# Antibody Fv substitutions against a bacterial DUF1232 domain-containing protein

The binder, an antibody Fv, covers a patch of helices and adjoining loops on a bacterial DUF1232 domain-containing protein, where hydrophobic side chains lie among several glutamates and an arginine. All structures and outcomes described here are predictions from a model, and none has been checked by experiment.

Target sequence: MFMIFGFKRRKHPLPKFPPAIAPMFRQLCEALPEENIDEYKKEVEAALAAVREEAANNDRINLPLAEKLAERCMHLLSIYPELSEDKRALAIGAIRYFVVEEDPMSESKFAAGFDDDVKVMNHVLEELGLEDQYIELY

Starting Fv: VH: EVQLVESGGGLVQPGGSLRLSCAASGFTISSYIIHWVRQAPGKGLEWVASISLRSGNTYYADSVKGRFTISADTSKNTAYLQMNSLRAEDTAVYYCARTTPLLLERAFDYWGQGTLVTVSS VL: DIQMTQSPSSLSASVGDRVTITCRASQSIGSYLAWYQQKPGKAPKLLIYSASLLQSGVPSRFSGSRSGTDFTLTISSLQPEDFATYYCQQYSRPSQYTFGQGTKVEIK

In silico complex, binder last:
Amino acid sequence: MFMIFGFKRRKHPLPKFPPAIAPMFRQLCEALPEENIDEYKKEVEAALAAVREEAANNDRINLPLAEKLAERCMHLLSIYPELSEDKRALAIGAIRYFVVEEDPMSESKFAAGFDDDVKVMNHVLEELGLEDQYIELY
Amino acid sequence: EVQLVESGGGLVQPGGSLRLSCAASGFTISSYIIHWVRQAPGKGLEWVASISLRSGNTYYADSVKGRFTISADTSKNTAYLQMNSLRAEDTAVYYCARTTPLLLERAFDYWGQGTLVTVSS
Amino acid sequence: DIQMTQSPSSLSASVGDRVTITCRASQSIGSYLAWYQQKPGKAPKLLIYSASLLQSGVPSRFSGSRSGTDFTLTISSLQPEDFATYYCQQYSRPSQYTFGQGTKVEIK
Repeated sequence: MFMIFGFKRRKHPLPKFPPAIAPMFRQLCEALPEENIDEYKKEVEAALAAVREEAANNDRINLPLAEKLAERCMHLLSIYPELSEDKRALAIGAIRYFVVEEDPMSESKFAAGFDDDVKVMNHVLEELGLEDQYIELY
Repeated sequence: EVQLVESGGGLVQPGGSLRLSCAASGFTISSYIIHWVRQAPGKGLEWVASISLRSGNTYYADSVKGRFTISADTSKNTAYLQMNSLRAEDTAVYYCARTTPLLLERAFDYWGQGTLVTVSS
Repeated sequence: DIQMTQSPSSLSASVGDRVTITCRASQSIGSYLAWYQQKPGKAPKLLIYSASLLQSGVPSRFSGSRSGTDFTLTISSLQPEDFATYYCQQYSRPSQYTFGQGTKVEIK
């Protein structure tokens, strides 16, 4: 169960999300304490390591895209102390979308691909004024 | 240095009441989740109750629901467990623990040393 | 309700042995599984969270893994300080935190 507190001030316009993603993304948006940034970095690294391990046994896993997503997560964490509370919540939302791999009733989103993760990350990058870091889908 | 210190355990008769305290230092409980976990002598761990201070939500194990109340006073950085209608099977060491708010929750990452509650005639 | 079945209930091992303890969830819990170490008269200590992530300060000889609803704690080379009781715990639901019954690791 996730609570989204930092999201109330600006209702998220969802012109670039599928409508089905928006409620879940809002639930992930929480301004976590900046004192734990080193632990958040470890969690991103562990998520990428899990993708690498899965990719060793499954050629359909888009590892290069996961690596780009992880790199953007790390960049958001590097600037996290400079972000306002609302922007911290958005950053955590995008990072959690990458890191939180599962609904308890499903197996792994890594097999389903990363297209939605990219849409979420690019939306957050745009909201933060970081359009030059946009991930291209090819 | 994160610390949790339990107090308020002791000997009580069946049907009696006790209030346990969990004093926190090295962190502010308002951003964390506080838990009570008990361990009967020679037995395993049993979760009892939790309070999420950000949401205000409380949760209880079925075995204590209606008898125990978890609460907190953020001005004292302290959580409490009010235990009423105590039974012999409530005899245990009571630990408080916390969950650190991370991307993926870290389970119960810090624990106190426990306080013994004995319910006996 | 989610049941956590831990196996074995006890084992005897020597220093240097590789030790494996398993825990099975009765329902899907994702990776919301932790492992704790408890020595007599002491509070539990978190070793592993999220099925496989090592808590800060825990030696690298401890590792965790997941396959579906089956979870494994491995100690790659048992040390004298590792003789203890180990518990798994699911934390996928805030209204129900369930521990396994424990595995006692004893010196052979």

Numbering is sequential along each chain. Binder residues are marked heavy-chain or light-chain, and unmarked residues belong to the target.

In the starting model, CDR-H3 lays heavy-chain Pro101, Leu102, Leu103 and Leu104 across the patch. Around them, heavy-chain Tyr32 hydrogen-bonds to Glu35 and heavy-chain Arg54 pairs with Glu30. Light-chain Ser28 hydrogen-bonds to the backbone of Pro104, and light-chain Arg66 pairs with Glu102. Each candidate is compared with the parent sequence, the best design up to that point.

Candidate 1. The predicted effect of heavy-chain Tyr32Thr/Leu103Val on binding is a large reduction. In the parent, heavy-chain Tyr32 of CDR-H1 reaches Glu35. Heavy-chain Leu103 rests against Tyr40, Glu43, Ile92, Ile95, Arg96 and Val99, while its backbone hydrogen-bonds to Glu43 and Arg96. The candidate cannot be placed reliably on the target. Both new side chains are shorter and may fall short of these partners, but their effects cannot be separated.

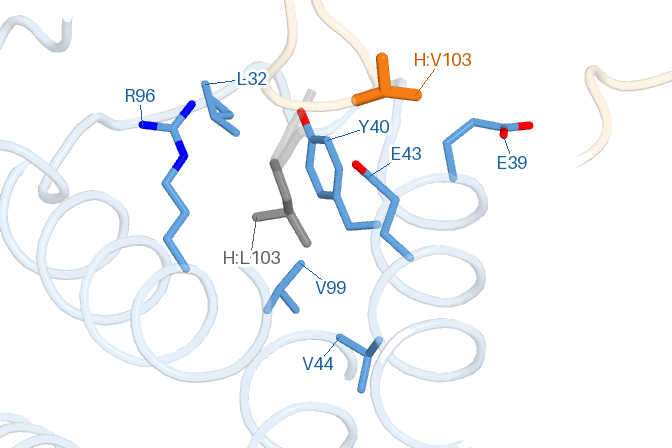
Heavy-chain Leu103Val overlaid on the parent pose near Tyr40, Glu43, Arg96 and Val99, with the old side chain gray, the new one orange and target residues blue. Each close-up shows one of several predicted models, with close polar atoms joined by dashes; the description keeps to bonds found in a majority of the models.

Candidate 2. If heavy-chain Arg54Lys/light-chain Arg93Ser is introduced, the predicted verdict for binding is improvement. In CDR-H2, heavy-chain Arg54 lies against Glu30 and forms a salt bridge with it. The lysine instead hydrogen-bonds to the backbone of Ala31 and pairs with Glu85, so a positive charge stays beside this acidic edge. Light-chain position 93, in CDR-L3, has no lasting target contact as either residue. Neither substitution is tested alone, and both pass into the parent sequence.

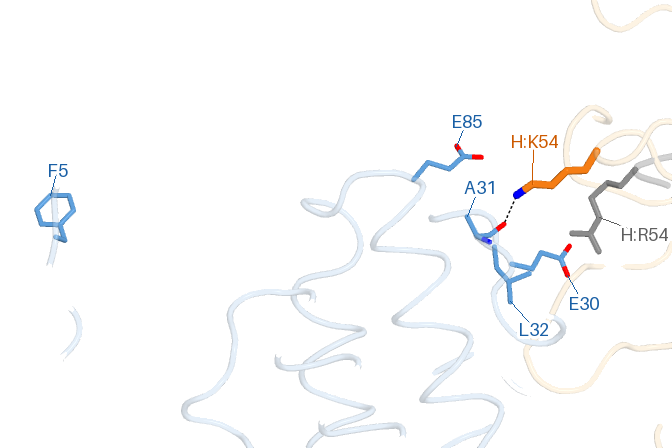
Heavy-chain Arg54Lys with Glu30, Ala31 and Glu85.

Candidate 3. Following heavy-chain Ser31Leu, the Fv is predicted to bind the target much more weakly. The CDR-H1 serine only grazes Pro33, and with leucine the model finds no dependable binding position. A larger hydrophobic group might seem a good partner for a proline ring, but there may be too little room here.

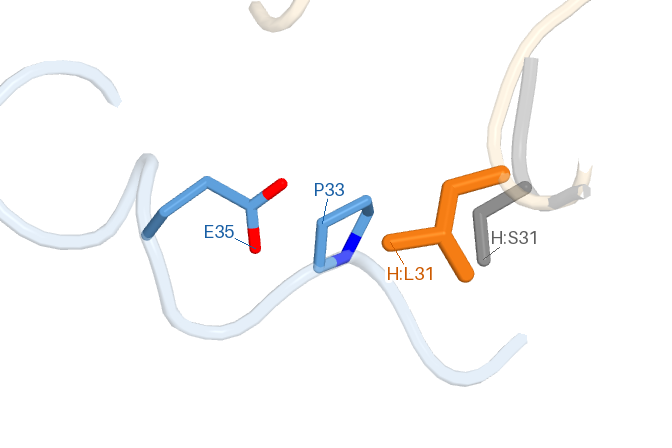
Heavy-chain Ser31Leu overlaid on the parent pose beside Pro33 and Glu35.

Candidate 4. Checked computationally, heavy-chain Leu103Lys looks like a major downgrade. The leucine occupies a largely nonpolar pocket formed by Tyr40, Ile92, Ile95 and Val99, with Glu43 and Arg96 alongside. With lysine, no trustworthy complex emerges. Burying a charge is costly, and the nearby Glu43 apparently does not make up for it.

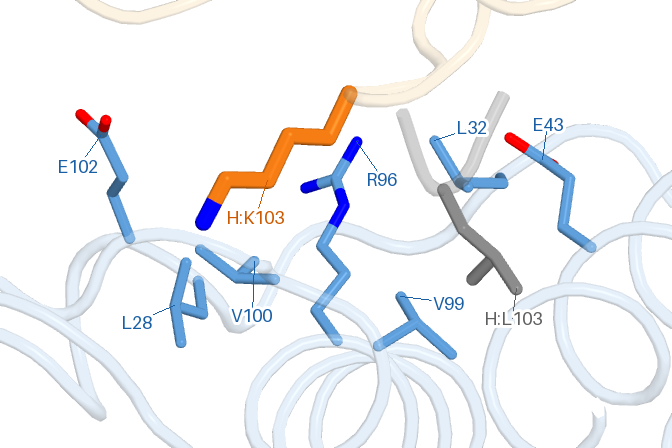
Heavy-chain Leu103Lys overlaid on the parent pose near Glu43, Arg96, Val99 and Val100.

Candidate 5. The computed result for heavy-chain Leu103Phe is far weaker binding. Phenylalanine keeps the hydrophobic character, yet the leucine's fit against Tyr40, Ile92 and Ile95 gives way to an uncertain placement. This suggests that shape also matters, since a broad, flat ring cannot fill a space the way a branched aliphatic chain does.

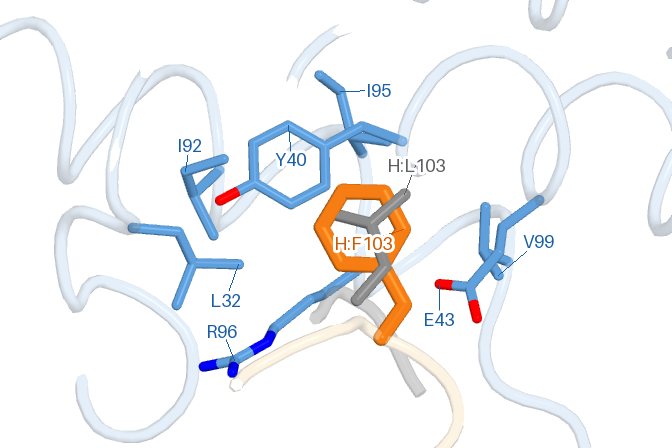
Heavy-chain Leu103Phe with Tyr40, Ile92, Ile95, Arg96 and Val99.

Candidate 6. Against the parent sequence, heavy-chain Leu103Tyr likely loses on predicted binding, by a wide margin. The model again fails to settle the Fv where the leucine holds it. Tyrosine adds a hydroxyl that needs a hydrogen-bond partner, but the phenylalanine result suggests that the ring is already an obstacle.

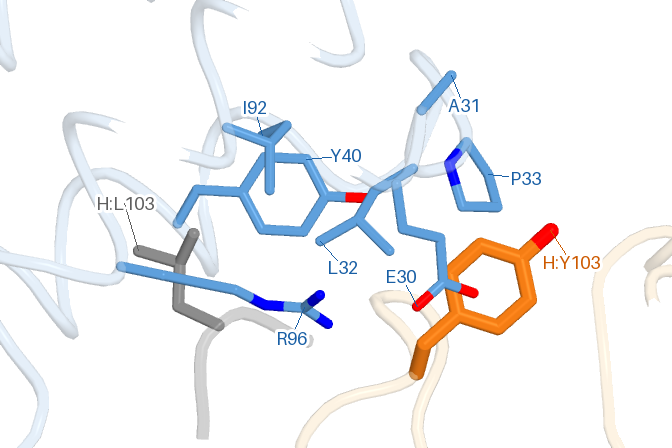
Heavy-chain Leu103Tyr overlaid on the parent pose near Leu32, Tyr40, Ile92 and Arg96.

Candidate 7. The effect of heavy-chain Leu103Gln on modelled binding is a steep reduction. Glutamine is uncharged and closer to leucine in size, but it too yields no reliable complex. Its amide would probably give up hydrogen bonds to water without replacing them among the isoleucines and valine that surround the leucine.

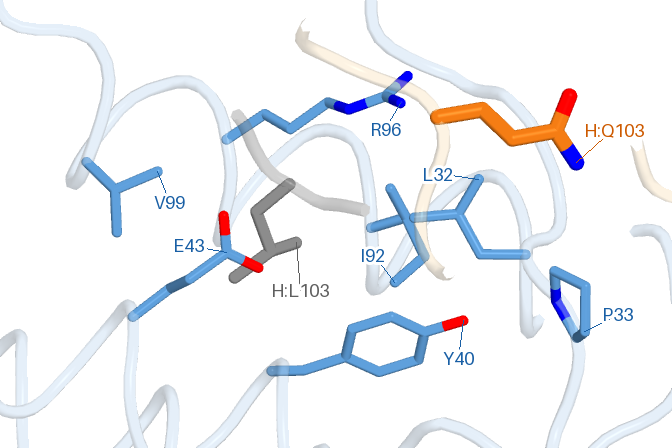
Heavy-chain Leu103Gln overlaid on the parent pose near Tyr40, Glu43, Ile92 and Val99.

Candidate 8. With light-chain Gly30Ala introduced, the verdict for predicted binding is improvement. Neither residue at this CDR-L1 position keeps in contact with the target, and heavy-chain Lys54 loses its salt bridge with Glu85, so the contacts do not explain the gain. Alanine allows fewer backbone conformations than glycine and may steady the loop. The substitution joins the parent sequence.

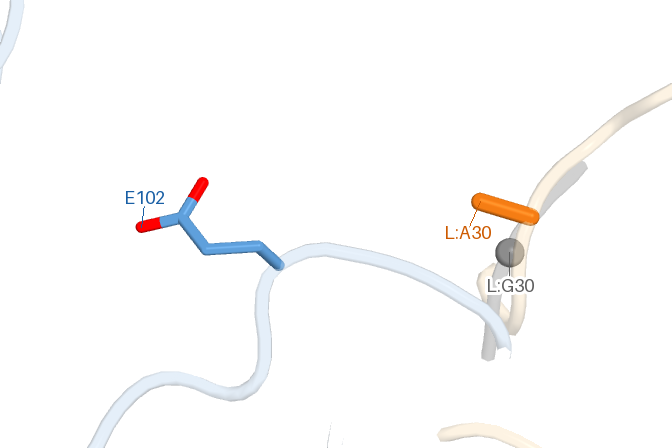
Light-chain Gly30Ala with Glu102.

Candidate 9. After heavy-chain Leu102Asn/Leu103Pro, the Fv is expected to bind far more weakly. In the parent, heavy-chain Leu102 lies along Asn36, Glu39 and Tyr40 and hydrogen-bonds to Arg96 through its backbone, while its neighbour fills the pocket. The candidate has no credible docked position. Asparagine removes nonpolar surface, and proline restricts the loop and lacks a backbone NH to donate to Glu43. Either could be responsible.

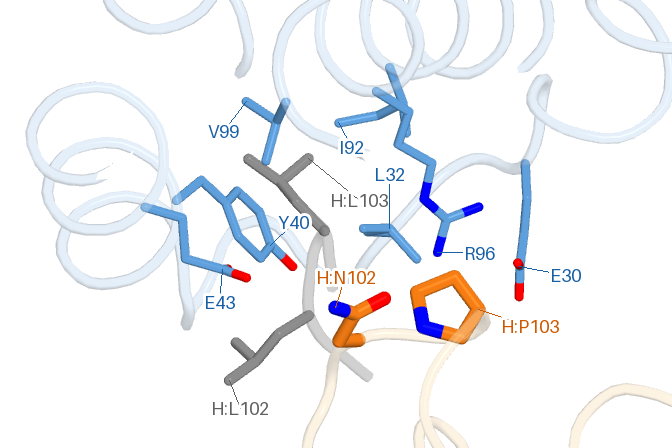
Heavy-chain Leu102Asn/Leu103Pro overlaid on the parent pose near Tyr40, Glu43, Ile92 and Arg96.

Candidate 10. In the model, heavy-chain Glu105Ser looks like a severe downgrade. Neither side chain at this CDR-H3 position holds a contact with the target, yet the Fv shifts: heavy-chain Pro101 leaves Pro33, and heavy-chain Leu102 comes to rest against Glu43. The glutamate may therefore help shape the loop that presents the leucines.

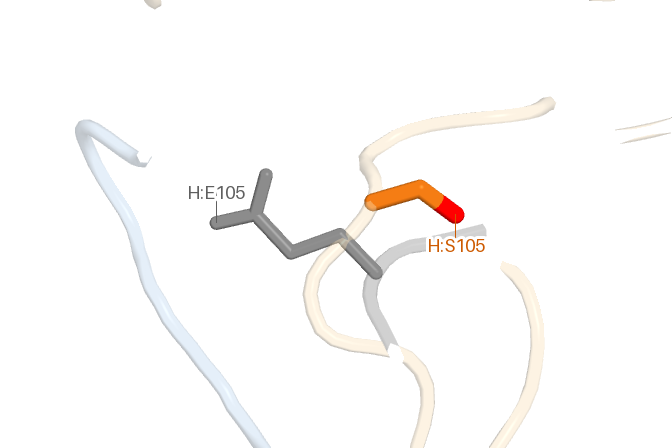
Heavy-chain Glu105Ser with the parent overlaid on the new pose and no target residue near enough to draw.

Candidate 11. For heavy-chain Phe27Leu, the computation gives much weaker binding. The phenylalanine only brushes Glu35, which hardly explains why the Fv can no longer be positioned with confidence. An aromatic residue here commonly supports the fold of CDR-H1, so the smaller leucine may unsettle that loop.

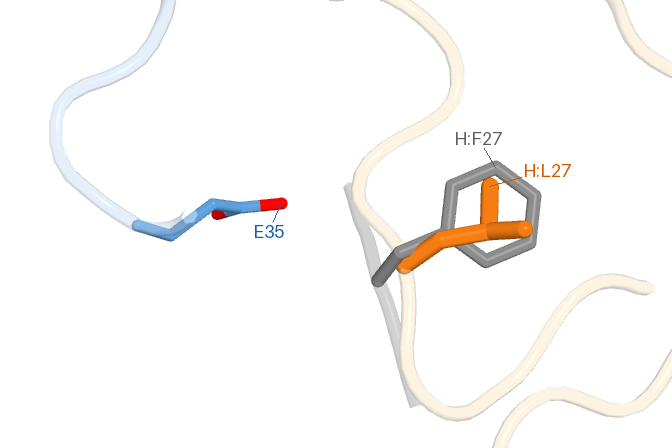
Heavy-chain Phe27Leu overlaid on the parent pose beside Glu35.

Candidate 12. Compared with the parent sequence, heavy-chain Arg106Leu likely loses heavily on predicted binding. The CDR-H3 arginine makes only slight contact with Glu43. The leucine has no lasting target contact, and heavy-chain Leu102 picks up a contact with Glu43. The loss seems large for so little contact, and may reflect the removal of a positive charge beside an acidic surface.

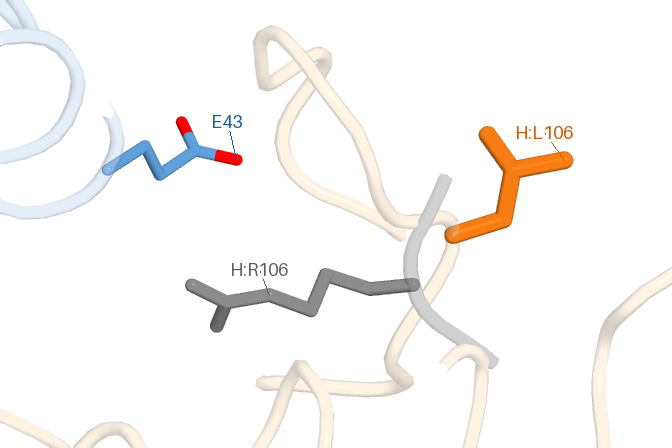
Heavy-chain Arg106Leu with Glu43.

Candidate 13. The effect of heavy-chain Lys54Gly/Leu103Ala on predicted binding is a sharp reduction. Glycine removes the side chain that hydrogen-bonds to the Ala31 backbone, and alanine is too short to match the leucine's reach to Tyr40, Ile92 and Ile95. No reliable complex is found. An underfilled pocket is a plausible cause, though the two substitutions cannot be weighed separately.

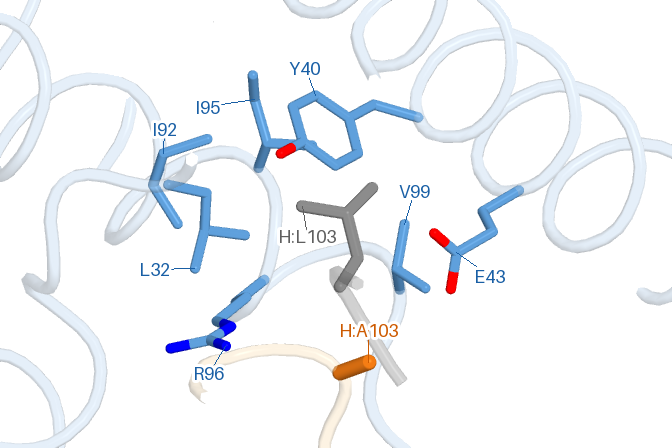
Heavy-chain Leu103Ala overlaid on the parent pose near Tyr40, Ile92, Ile95 and Val99.

Candidate 14. If light-chain Ser50Leu is introduced, the modelled verdict for binding is improvement. This CDR-L2 position has no persistent target contact before or after, so the interface offers no direct explanation. The position often lies next to CDR-H3 in antibodies, and leucine could help support that loop. The substitution is carried into the parent sequence.

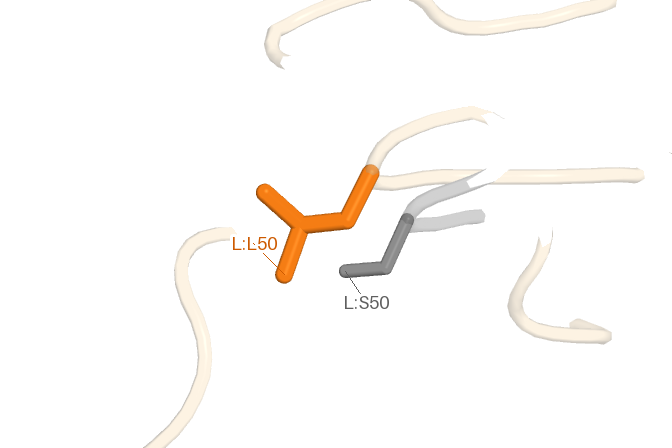
Light-chain Ser50Leu, with no target residue near enough to draw.

Candidate 15. Following heavy-chain Leu103Trp/light-chain Ser31Leu, the Fv is predicted to bind much more weakly. Heavy-chain Leu103 fills the pocket in the parent, whereas light-chain Ser31 in CDR-L1 has no regular target contact. The candidate's placement is unreliable. A poor fit for tryptophan would agree with the results for the smaller aromatic rings, but the light-chain substitution may contribute.

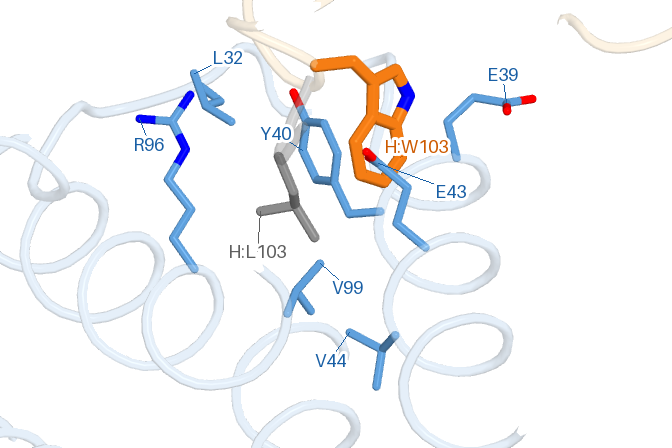
Heavy-chain Leu103Trp overlaid on the parent pose near Tyr40, Glu43, Val44 and Arg96.

Candidate 16. Assessed by computation, heavy-chain Leu103Asn looks like a large downgrade. Asparagine branches at the same carbon as leucine, but carries a polar amide in place of two methyl groups. The packing against Ile92, Ile95 and Val99 gives way to an unresolved binding position, which suggests that a similar outline is not enough without nonpolar character.

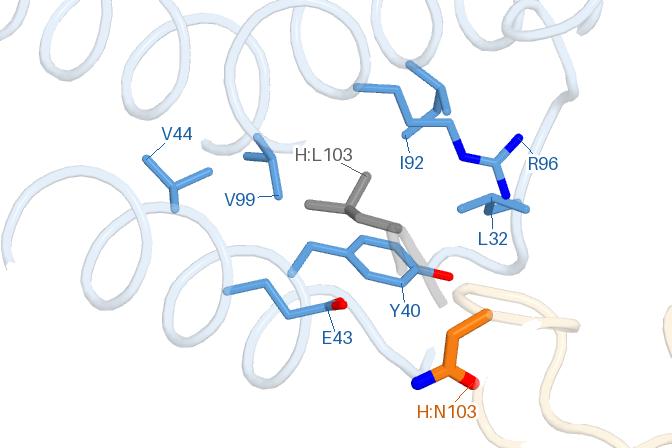
Heavy-chain Leu103Asn overlaid on the parent pose near Tyr40, Glu43, Ile92 and Val99.

Candidate 17. Computed for heavy-chain Leu103Tyr, now on the parent carrying light-chain Ala30 and Leu50, binding is far weaker. As in candidate 6, replacing the leucine in the pocket leaves no dependable complex. The light-chain substitutions apparently do not make the ring any easier to accommodate.

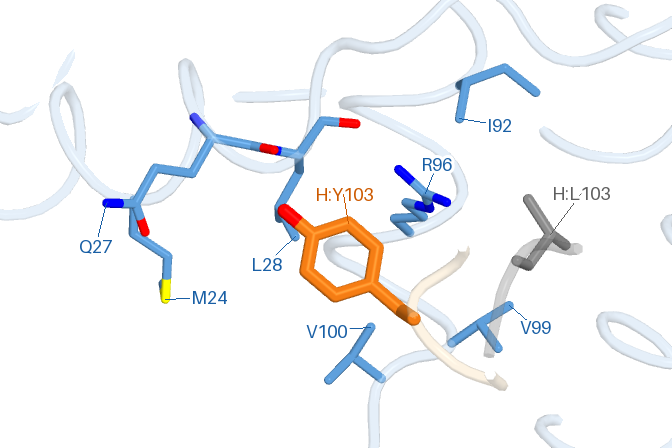
Heavy-chain Leu103Tyr overlaid on the parent pose near Leu28, Ile92, Arg96 and Val99.

The best design overall is candidate 14, which carries heavy-chain Arg54Lys and light-chain Gly30Ala/Ser50Leu/Arg93Ser. It is predicted to bind far better than the starting Fv, and its interface is modelled with confidence.

Final Fv: VH: EVQLVESGGGLVQPGGSLRLSCAASGFTISSYIIHWVRQAPGKGLEWVASISLKSGNTYYADSVKGRFTISADTSKNTAYLQMNSLRAEDTAVYYCARTTPLLLERAFDYWGQGTLVTVSS VL: DIQMTQSPSSLSASVGDRVTITCRASQSIASYLAWYQQKPGKAPKLLIYLASLLQSGVPSRFSGSRSGTDFTLTISSLQPEDFATYYCQQYSSPSQYTFGQGTKVEIK

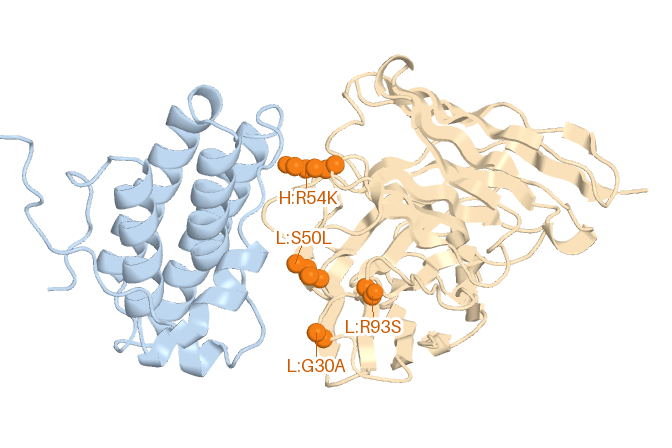
The final complex, with the target pale blue, the binder pale orange and the side chains that differ from the start as orange spheres.

The predictions favor a hydrophobic CDR-H3 tip held by backbone hydrogen bonds to Tyr40, Glu43 and Arg96. At its centre, heavy-chain position 103 calls for leucine, which packs against Tyr40, Ile92, Ile95 and Val99. Lysine, glutamine, asparagine, phenylalanine and tyrosine each fare much worse there, while valine, proline, alanine and tryptophan do so alongside a second substitution. On either side, heavy-chain Pro101 covers Pro33, heavy-chain Leu102 lies along Asn36, Glu39 and Tyr40, and heavy-chain Leu104 covers Val99 and Val100.

Around this core, the models favor polar and basic partners. In the final design, heavy-chain Tyr32 hydrogen-bonds to Glu35 and Asn36, heavy-chain Lys54 to the Ala31 backbone, and heavy-chain Arg106 forms a salt bridge with Glu43. Heavy-chain Ser31 fits against Pro33, where a small side chain appears to suit.

The predictions argue against leucine at heavy-chain positions 27, 31 and 106 and against serine at heavy-chain position 105, although the original residues make little or no target contact when tested. They favor keeping these residues and the CDR-H3 tip intact, together with light-chain Ala30 and Leu50, whose predicted benefit appears to be indirect.